Client: The target is a PIN domain-containing protein from Nostocales: MTDDQVALIGAIRQEILSGIRNFEQFTRLRDYLRAFPDLELMSEDYELAAEFFNICRSKGIQGSNTDFLICAVAHRRSYSILSTDNDFQNFLVHIPIILLPVEG

The starting minibinder is: MTEEEKKERRKRLRKIAKELKKLIEKFKKEGKENSQPVKLMMLIVEVIEIKLGDGSALKILVRPSEEMKEVKRVFEELIKQ

Modelled complex:
């Protein structure tokens, strides 16, 4: 079975589309995102996300519930996370995620 | 985020979009125009162009491949300066 190289979850799709005020731009981006699948979320994803939240909070690292859901899905489904900000680098110190590219 | 920080972020994102467009053309010449890495780069360029000024971060789940390593290298080079 071929793994998808690029995937979303519903929360990622929502975050990308939120705040676009021009409806034609919204529709164009929405249609573009339809090329990428949403991974099905399971109870275990949410449970692990809460665990990651608690671990990071205990170390003084703040993050959103959506960020830790992304981390949990990535860990459980063996995905890396591509992000344009630095928050996930702070999480990497304490929870088992991989940012793309790692190494070498 | 201050107005100066927003301006610097927009400048960085535009540089990323420019480099991604070059990489898209490289992959097209290699016959990879329908690959997921190309579709992802096109999405990122569109997101930058539509949402450039609102400060939101883009977050996507990806798997390793030779093509995806090249995509991430674009981001790393611009983050490092």

Consultant: All structures here are computer models, and the effects on binding are predicted from them, not measured.

Client: Where does changing the binder's methionine 68 to leucine land relative to the running best, our starting design?

Consultant: On par, by prediction. In a binder loop, Met68 rests against the target's Gln5, which leucine only grazes. That contact seems to matter little, and methionine stays.

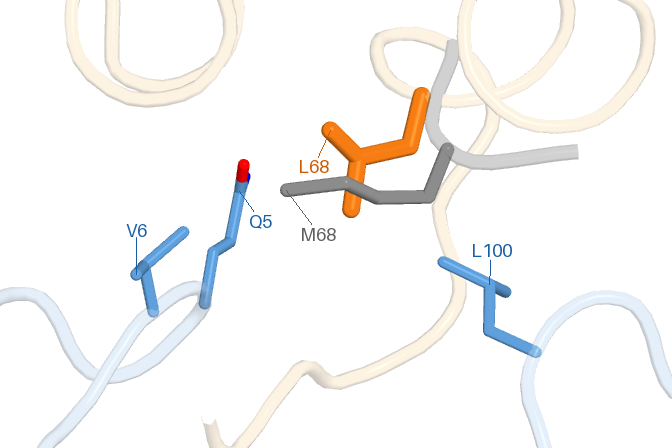
Methionine 68 to leucine near Gln5, Val6 and Leu100, with the old side chain gray, the new one orange and target residues blue. Each close-up shows one of several predicted models, with close polar atoms joined by dashes; some don't hold up in repeat predictions, and the text doesn't count them.

Client: How does alanine 57 to phenylalanine fare?

Consultant: It is predicted to fare better. This loop alanine touches the target's Asp85, and the ring reaches Thr84 as well, plausibly covering more surface. Phe57 joins the running best.

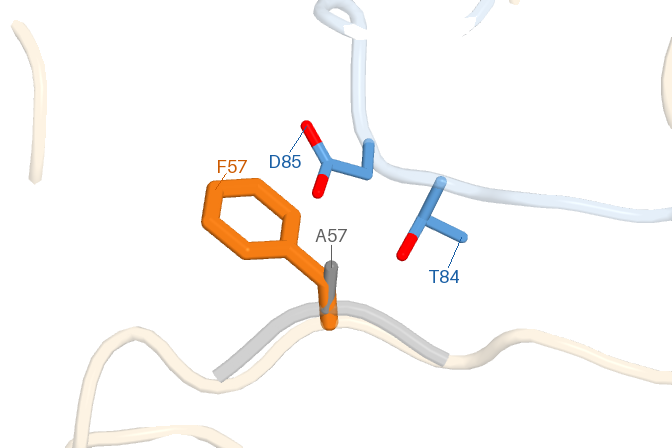
Alanine 57 to phenylalanine beside the target's Thr84 and Asp85.

Client: Valine 62 to lysine: gain, loss, or wash?

Consultant: A predicted loss. On the binder's strand, Val62 nestles against the target's Leu82 and Leu100. Lysine keeps the backbone hydrogen bond to Ser80 and touches Leu100 and Val6, but loses Leu82. A charge probably sits poorly among these oily side chains.

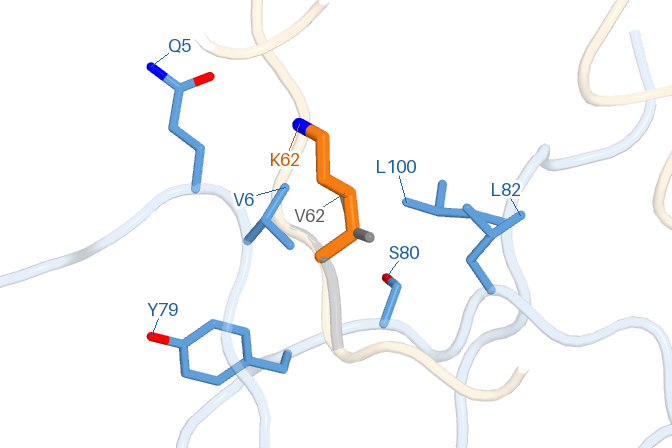
Valine 62 to lysine among target residues including Ser80, Leu82 and Leu100.

Client: Where does isoleucine 60 to leucine, with glutamate 76 to serine, land?

Consultant: About level in the predictions, so neither is kept. Strand position 60 trades contact with the target's Leu8 for Leu82, preserving its backbone bond. In the third helix, serine still touches the target's Pro101 and removes a negative charge near Glu103, with no net benefit for the pair.

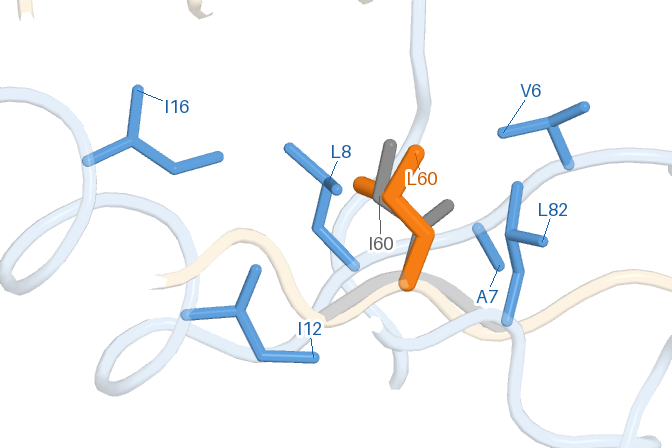
Isoleucine 60 to leucine near the target's Leu8 and Leu82.

Client: How does leucine 61 to isoleucine fare?

Consultant: Worse, the models suggest. This strand residue keeps its backbone bond to the target's Ala7 and its contact with Tyr79, but its side chain shifts from Ala7 and Ala74 to Ile12 and Val73. Isoleucine branches nearer the backbone, which may fit this pocket less well.

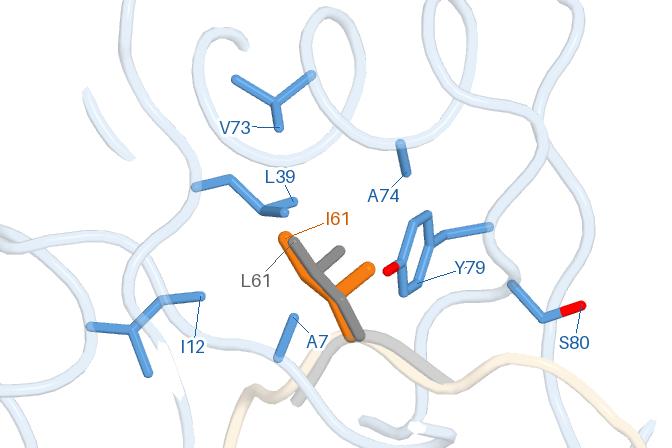
Leucine 61 to isoleucine among the target's Ala7, Ile12, Val73, Ala74 and Tyr79.

Client: Gain, loss, or wash for lysine 51 to isoleucine?

Consultant: A large predicted loss. From the second helix, Lys51 lies against the target's Ile16 and hydrogen-bonds to the backbone of Ile16 and Ser18. Isoleucine touches only Ile20. Lysine's amine probably satisfies exposed carbonyls where a target helix ends, which a hydrocarbon cannot do.

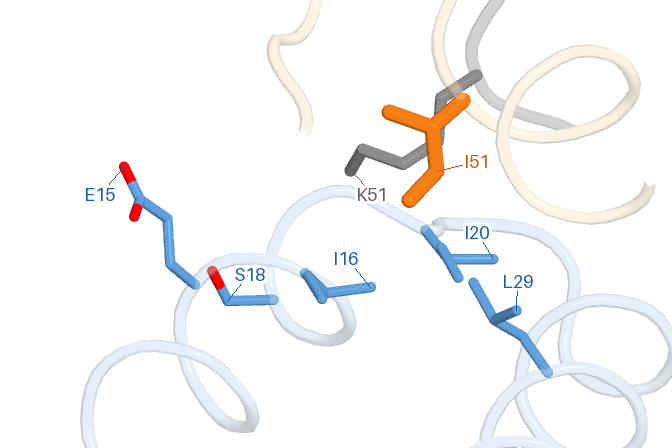
Lysine 51 to isoleucine near the target's Ile16, Ser18 and Ile20.

Client: Where does arginine 63 to lysine land?

Consultant: On par, as modelled. Just past the strand, both residues bond to the target's backbone at Gln5 and Arg77 and lean on Tyr79. Lysine adds a salt bridge to Asp3 without evident benefit, so arginine stays.

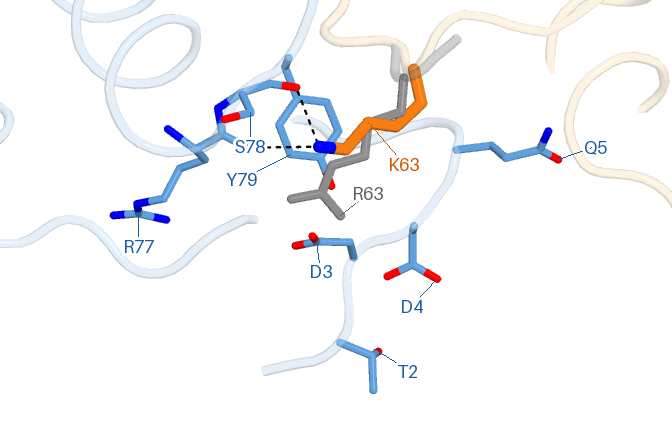
Arginine 63 to lysine near the target's Asp3, Gln5, Arg77 and Tyr79.

Client: How does leucine 40 to valine, with leucine 61 to glutamine, fare?

Consultant: Far worse by prediction, and the models find no reliable placement for the binder. Leu40, in the second helix, had covered the target's Val6, while Leu61 sat among Ala7, Ala74 and Tyr79. Shrinking one and making the other polar could each weaken hydrophobic packing, but their effects cannot be separated.

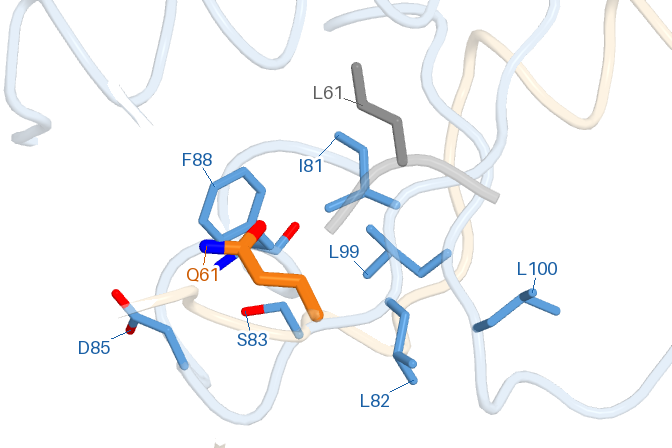
Leucine 61 to glutamine, overlaid on the earlier design's pose, with target residues including Leu82, Ser83 and Phe88.

Client: Arginine 9 to valine: gain, loss, or wash?

Consultant: A computed loss. Neither residue, in the binder's first helix, consistently touches the target. The binder's Glu76 loses contact with the target's Pro101, but the contacts offer no clear explanation.

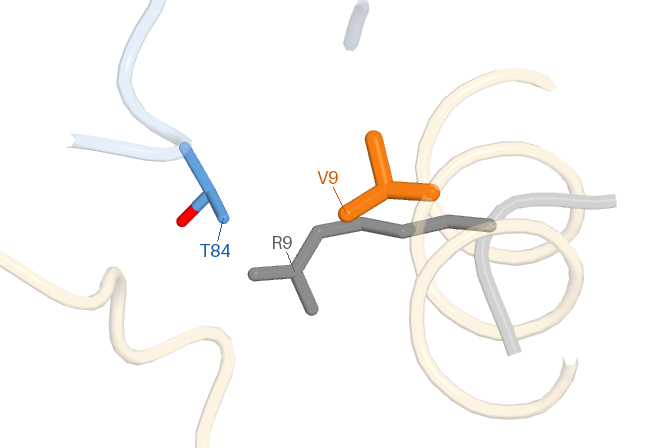
Arginine 9 to valine, with the target's Thr84.

Client: Where does leucine 40 to tyrosine, with isoleucine 79 to valine, land?

Consultant: Below the running best, by prediction. Tyrosine still meets the target's Val6. In the third helix, Ile79 only brushed the target's Pro101, whereas valine contacts Pro101 and Leu82. Elsewhere, the binder's Gln36 loses its bond to Val6's backbone. Tyrosine's bulk might disturb that region, though neither change is isolated.

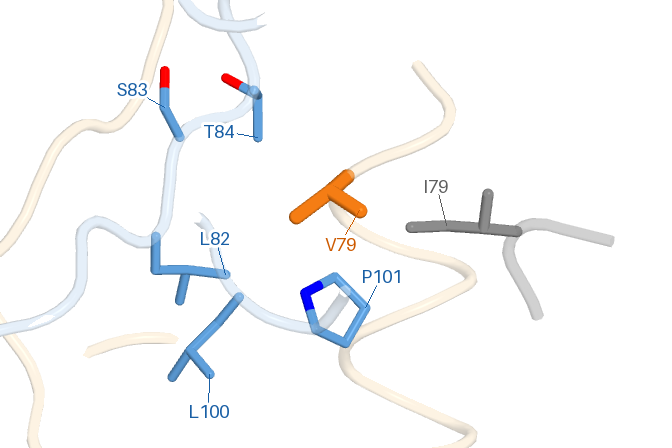
Isoleucine 79 to valine near the target's Leu82 and Pro101, with the old binder overlaid on the new pose.

Client: How does leucine 58 to phenylalanine fare?

Consultant: About equally in the models. Either loop residue touches the target's Ile16 and hydrogen-bonds through its backbone to Ser83 and Thr84. Those bonds need no particular side chain, which may explain the tolerance. Leucine stays.

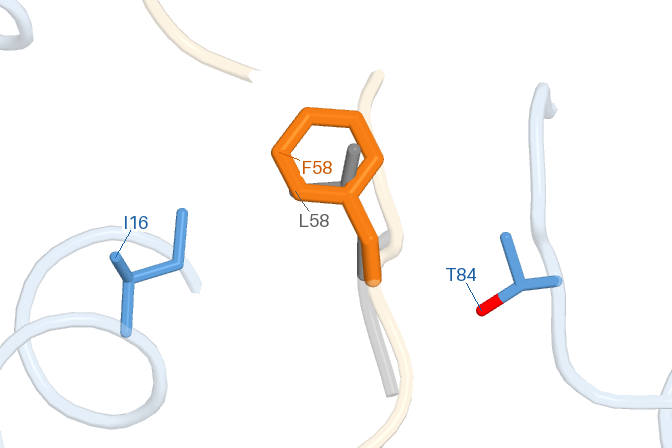
Leucine 58 to phenylalanine beside the target's Ile16 and Thr84.

Client: Gain, loss, or wash for lysine 59 to phenylalanine with leucine 61 to isoleucine?

Consultant: A predicted loss. On the strand, phenylalanine keeps contact with the target's Ile70 and Phe88 and adds Asp85, but forfeits lysine's salt bridges to Glu15 and Asp67. Ile61 again loses Ala74. Since that change was unfavorable alone, phenylalanine's share is uncertain.

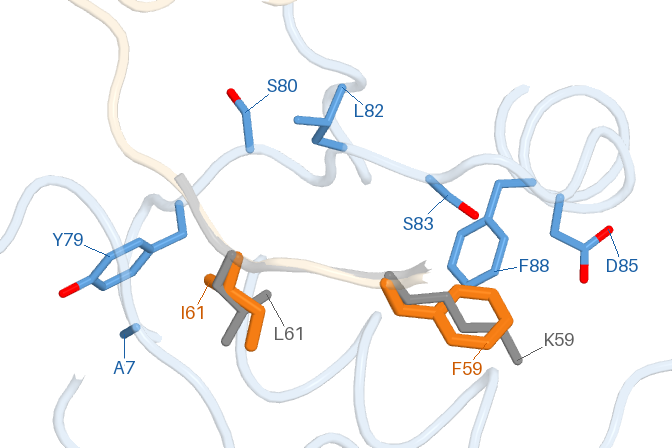
Lysine 59 to phenylalanine and leucine 61 to isoleucine, with target residues including Ala7, Tyr79, Asp85 and Phe88.

Client: Where does methionine 68 to lysine land?

Consultant: Far above the running best in the predictions, so Lys68 is kept. Methionine here only skimmed the target's Gln5 and Val6, and lysine has no consistent partner. Elsewhere, the binder's Gln36 meets the target's Asp4 and Lys39 forms a salt bridge with it, while contacts from Met42 to the target's Tyr32 and Leu43 to its Leu33 fade. Since leucine made no difference, positive charge near the target's acidic N-terminus may help, but the contacts do not establish this.

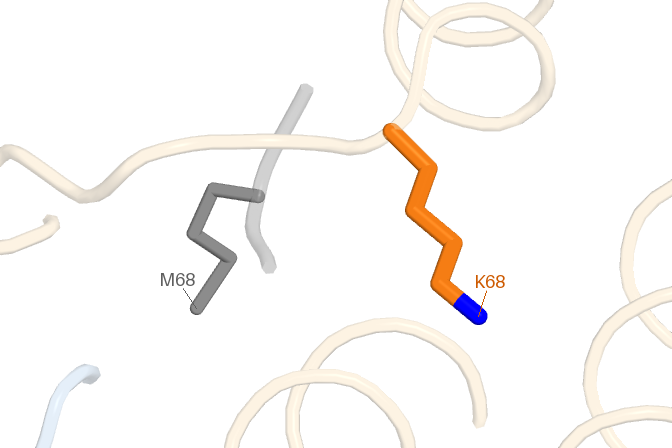
Methionine 68 to lysine, with the old binder overlaid on the new pose and no target residue close enough to draw.

Client: How does glutamate 76 to serine fare by itself?

Consultant: About equally, by prediction. Glutamate lies against the target's Pro101 and serine hardly reaches it, suggesting that this contact is dispensable. Glu76 remains.

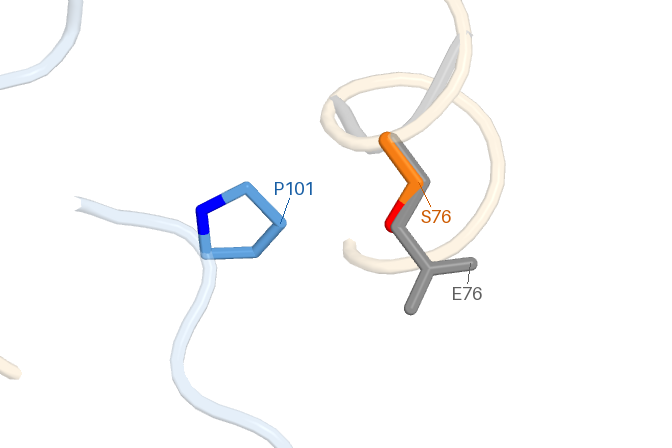
Glutamate 76 to serine beside the target's Pro101.

Client: Leucine 43 to glutamate: gain, loss, or wash?

Consultant: A large predicted loss, with no dependable bound arrangement. Leu43 projects from the second helix against the target's Tyr32 and Phe36. Burying a negative charge against those rings is probably costly.

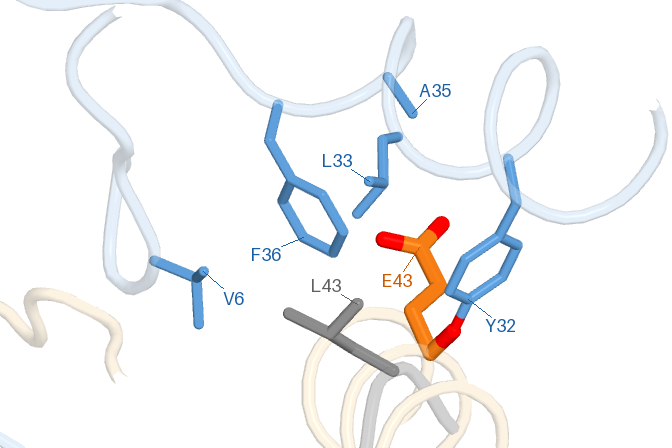
Leucine 43 to glutamate near the target's Val6, Tyr32, Leu33 and Phe36.

Client: Where does phenylalanine 57 to alanine, with isoleucine 60 to leucine, land?

Consultant: Above the running best, as computed, and both are kept. Ala57 touches the target's Asp85 but gives up Thr84. Leu60 retains the backbone bond to Leu82 while losing side-chain contact with it, and the binder's Leu43 picks up the target's Val6. These contacts do not explain the gain, and neither change can take sole credit. Phenylalanine's earlier advantage may depend on the surrounding sequence.

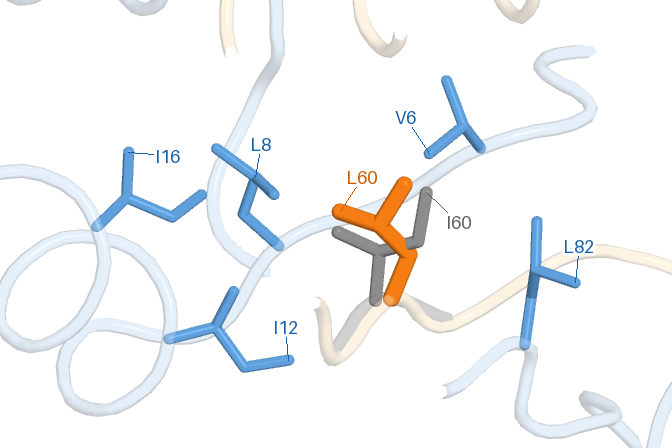
Isoleucine 60 to leucine among the target's Val6, Leu8, Ile12, Ile16 and Leu82.

Client: Which design is best overall?

Consultant: That one, differing from the start only by Leu60 and Lys68. It is predicted to bind far better than the starting design, with a confidently modelled interface: MTEEEKKERRKRLRKIAKELKKLIEKFKKEGKENSQPVKLMMLIVEVIEIKLGDGSALKLLVRPSEEKKEVKRVFEELIKQ

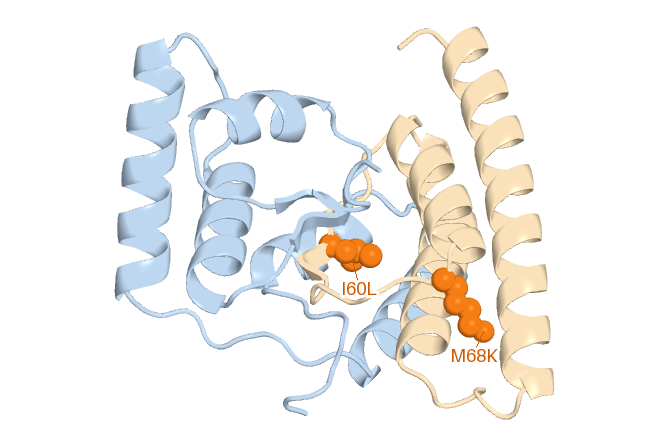
The final complex, with the target pale blue, the binder pale orange and side chains that differ from the start as orange spheres.

Client: What does this target want from a binder?

Consultant: The predictions favor a strand and adjoining loops, binder positions 58 to 63, that pair with the target's backbone at Gln5, Ala7, Ser80, Leu82 and Thr84. They favor leucine at 61, by the target's Ala74 and Tyr79, and valine at 62, by its Leu100. Lys59 complements the target's Glu15 and Asp67, though it was never changed alone.

On the second helix, they favor hydrophobic Leu43 against the target's Tyr32 and Phe36, and Lys51 bonding to the target's backbone around Ser18. Leu40 over the target's Val6 looks worth keeping, on evidence from paired changes only. Away from direct contact, lysine at 68 is strongly favored, and arginine beats valine at 9.

Binder positions 58, 63 and 76 tolerate the alternatives tried, while the preferences at 57 and 60 remain unsettled. The predictions argue against glutamate at 43, lysine at 62, and isoleucine at 51 or 61.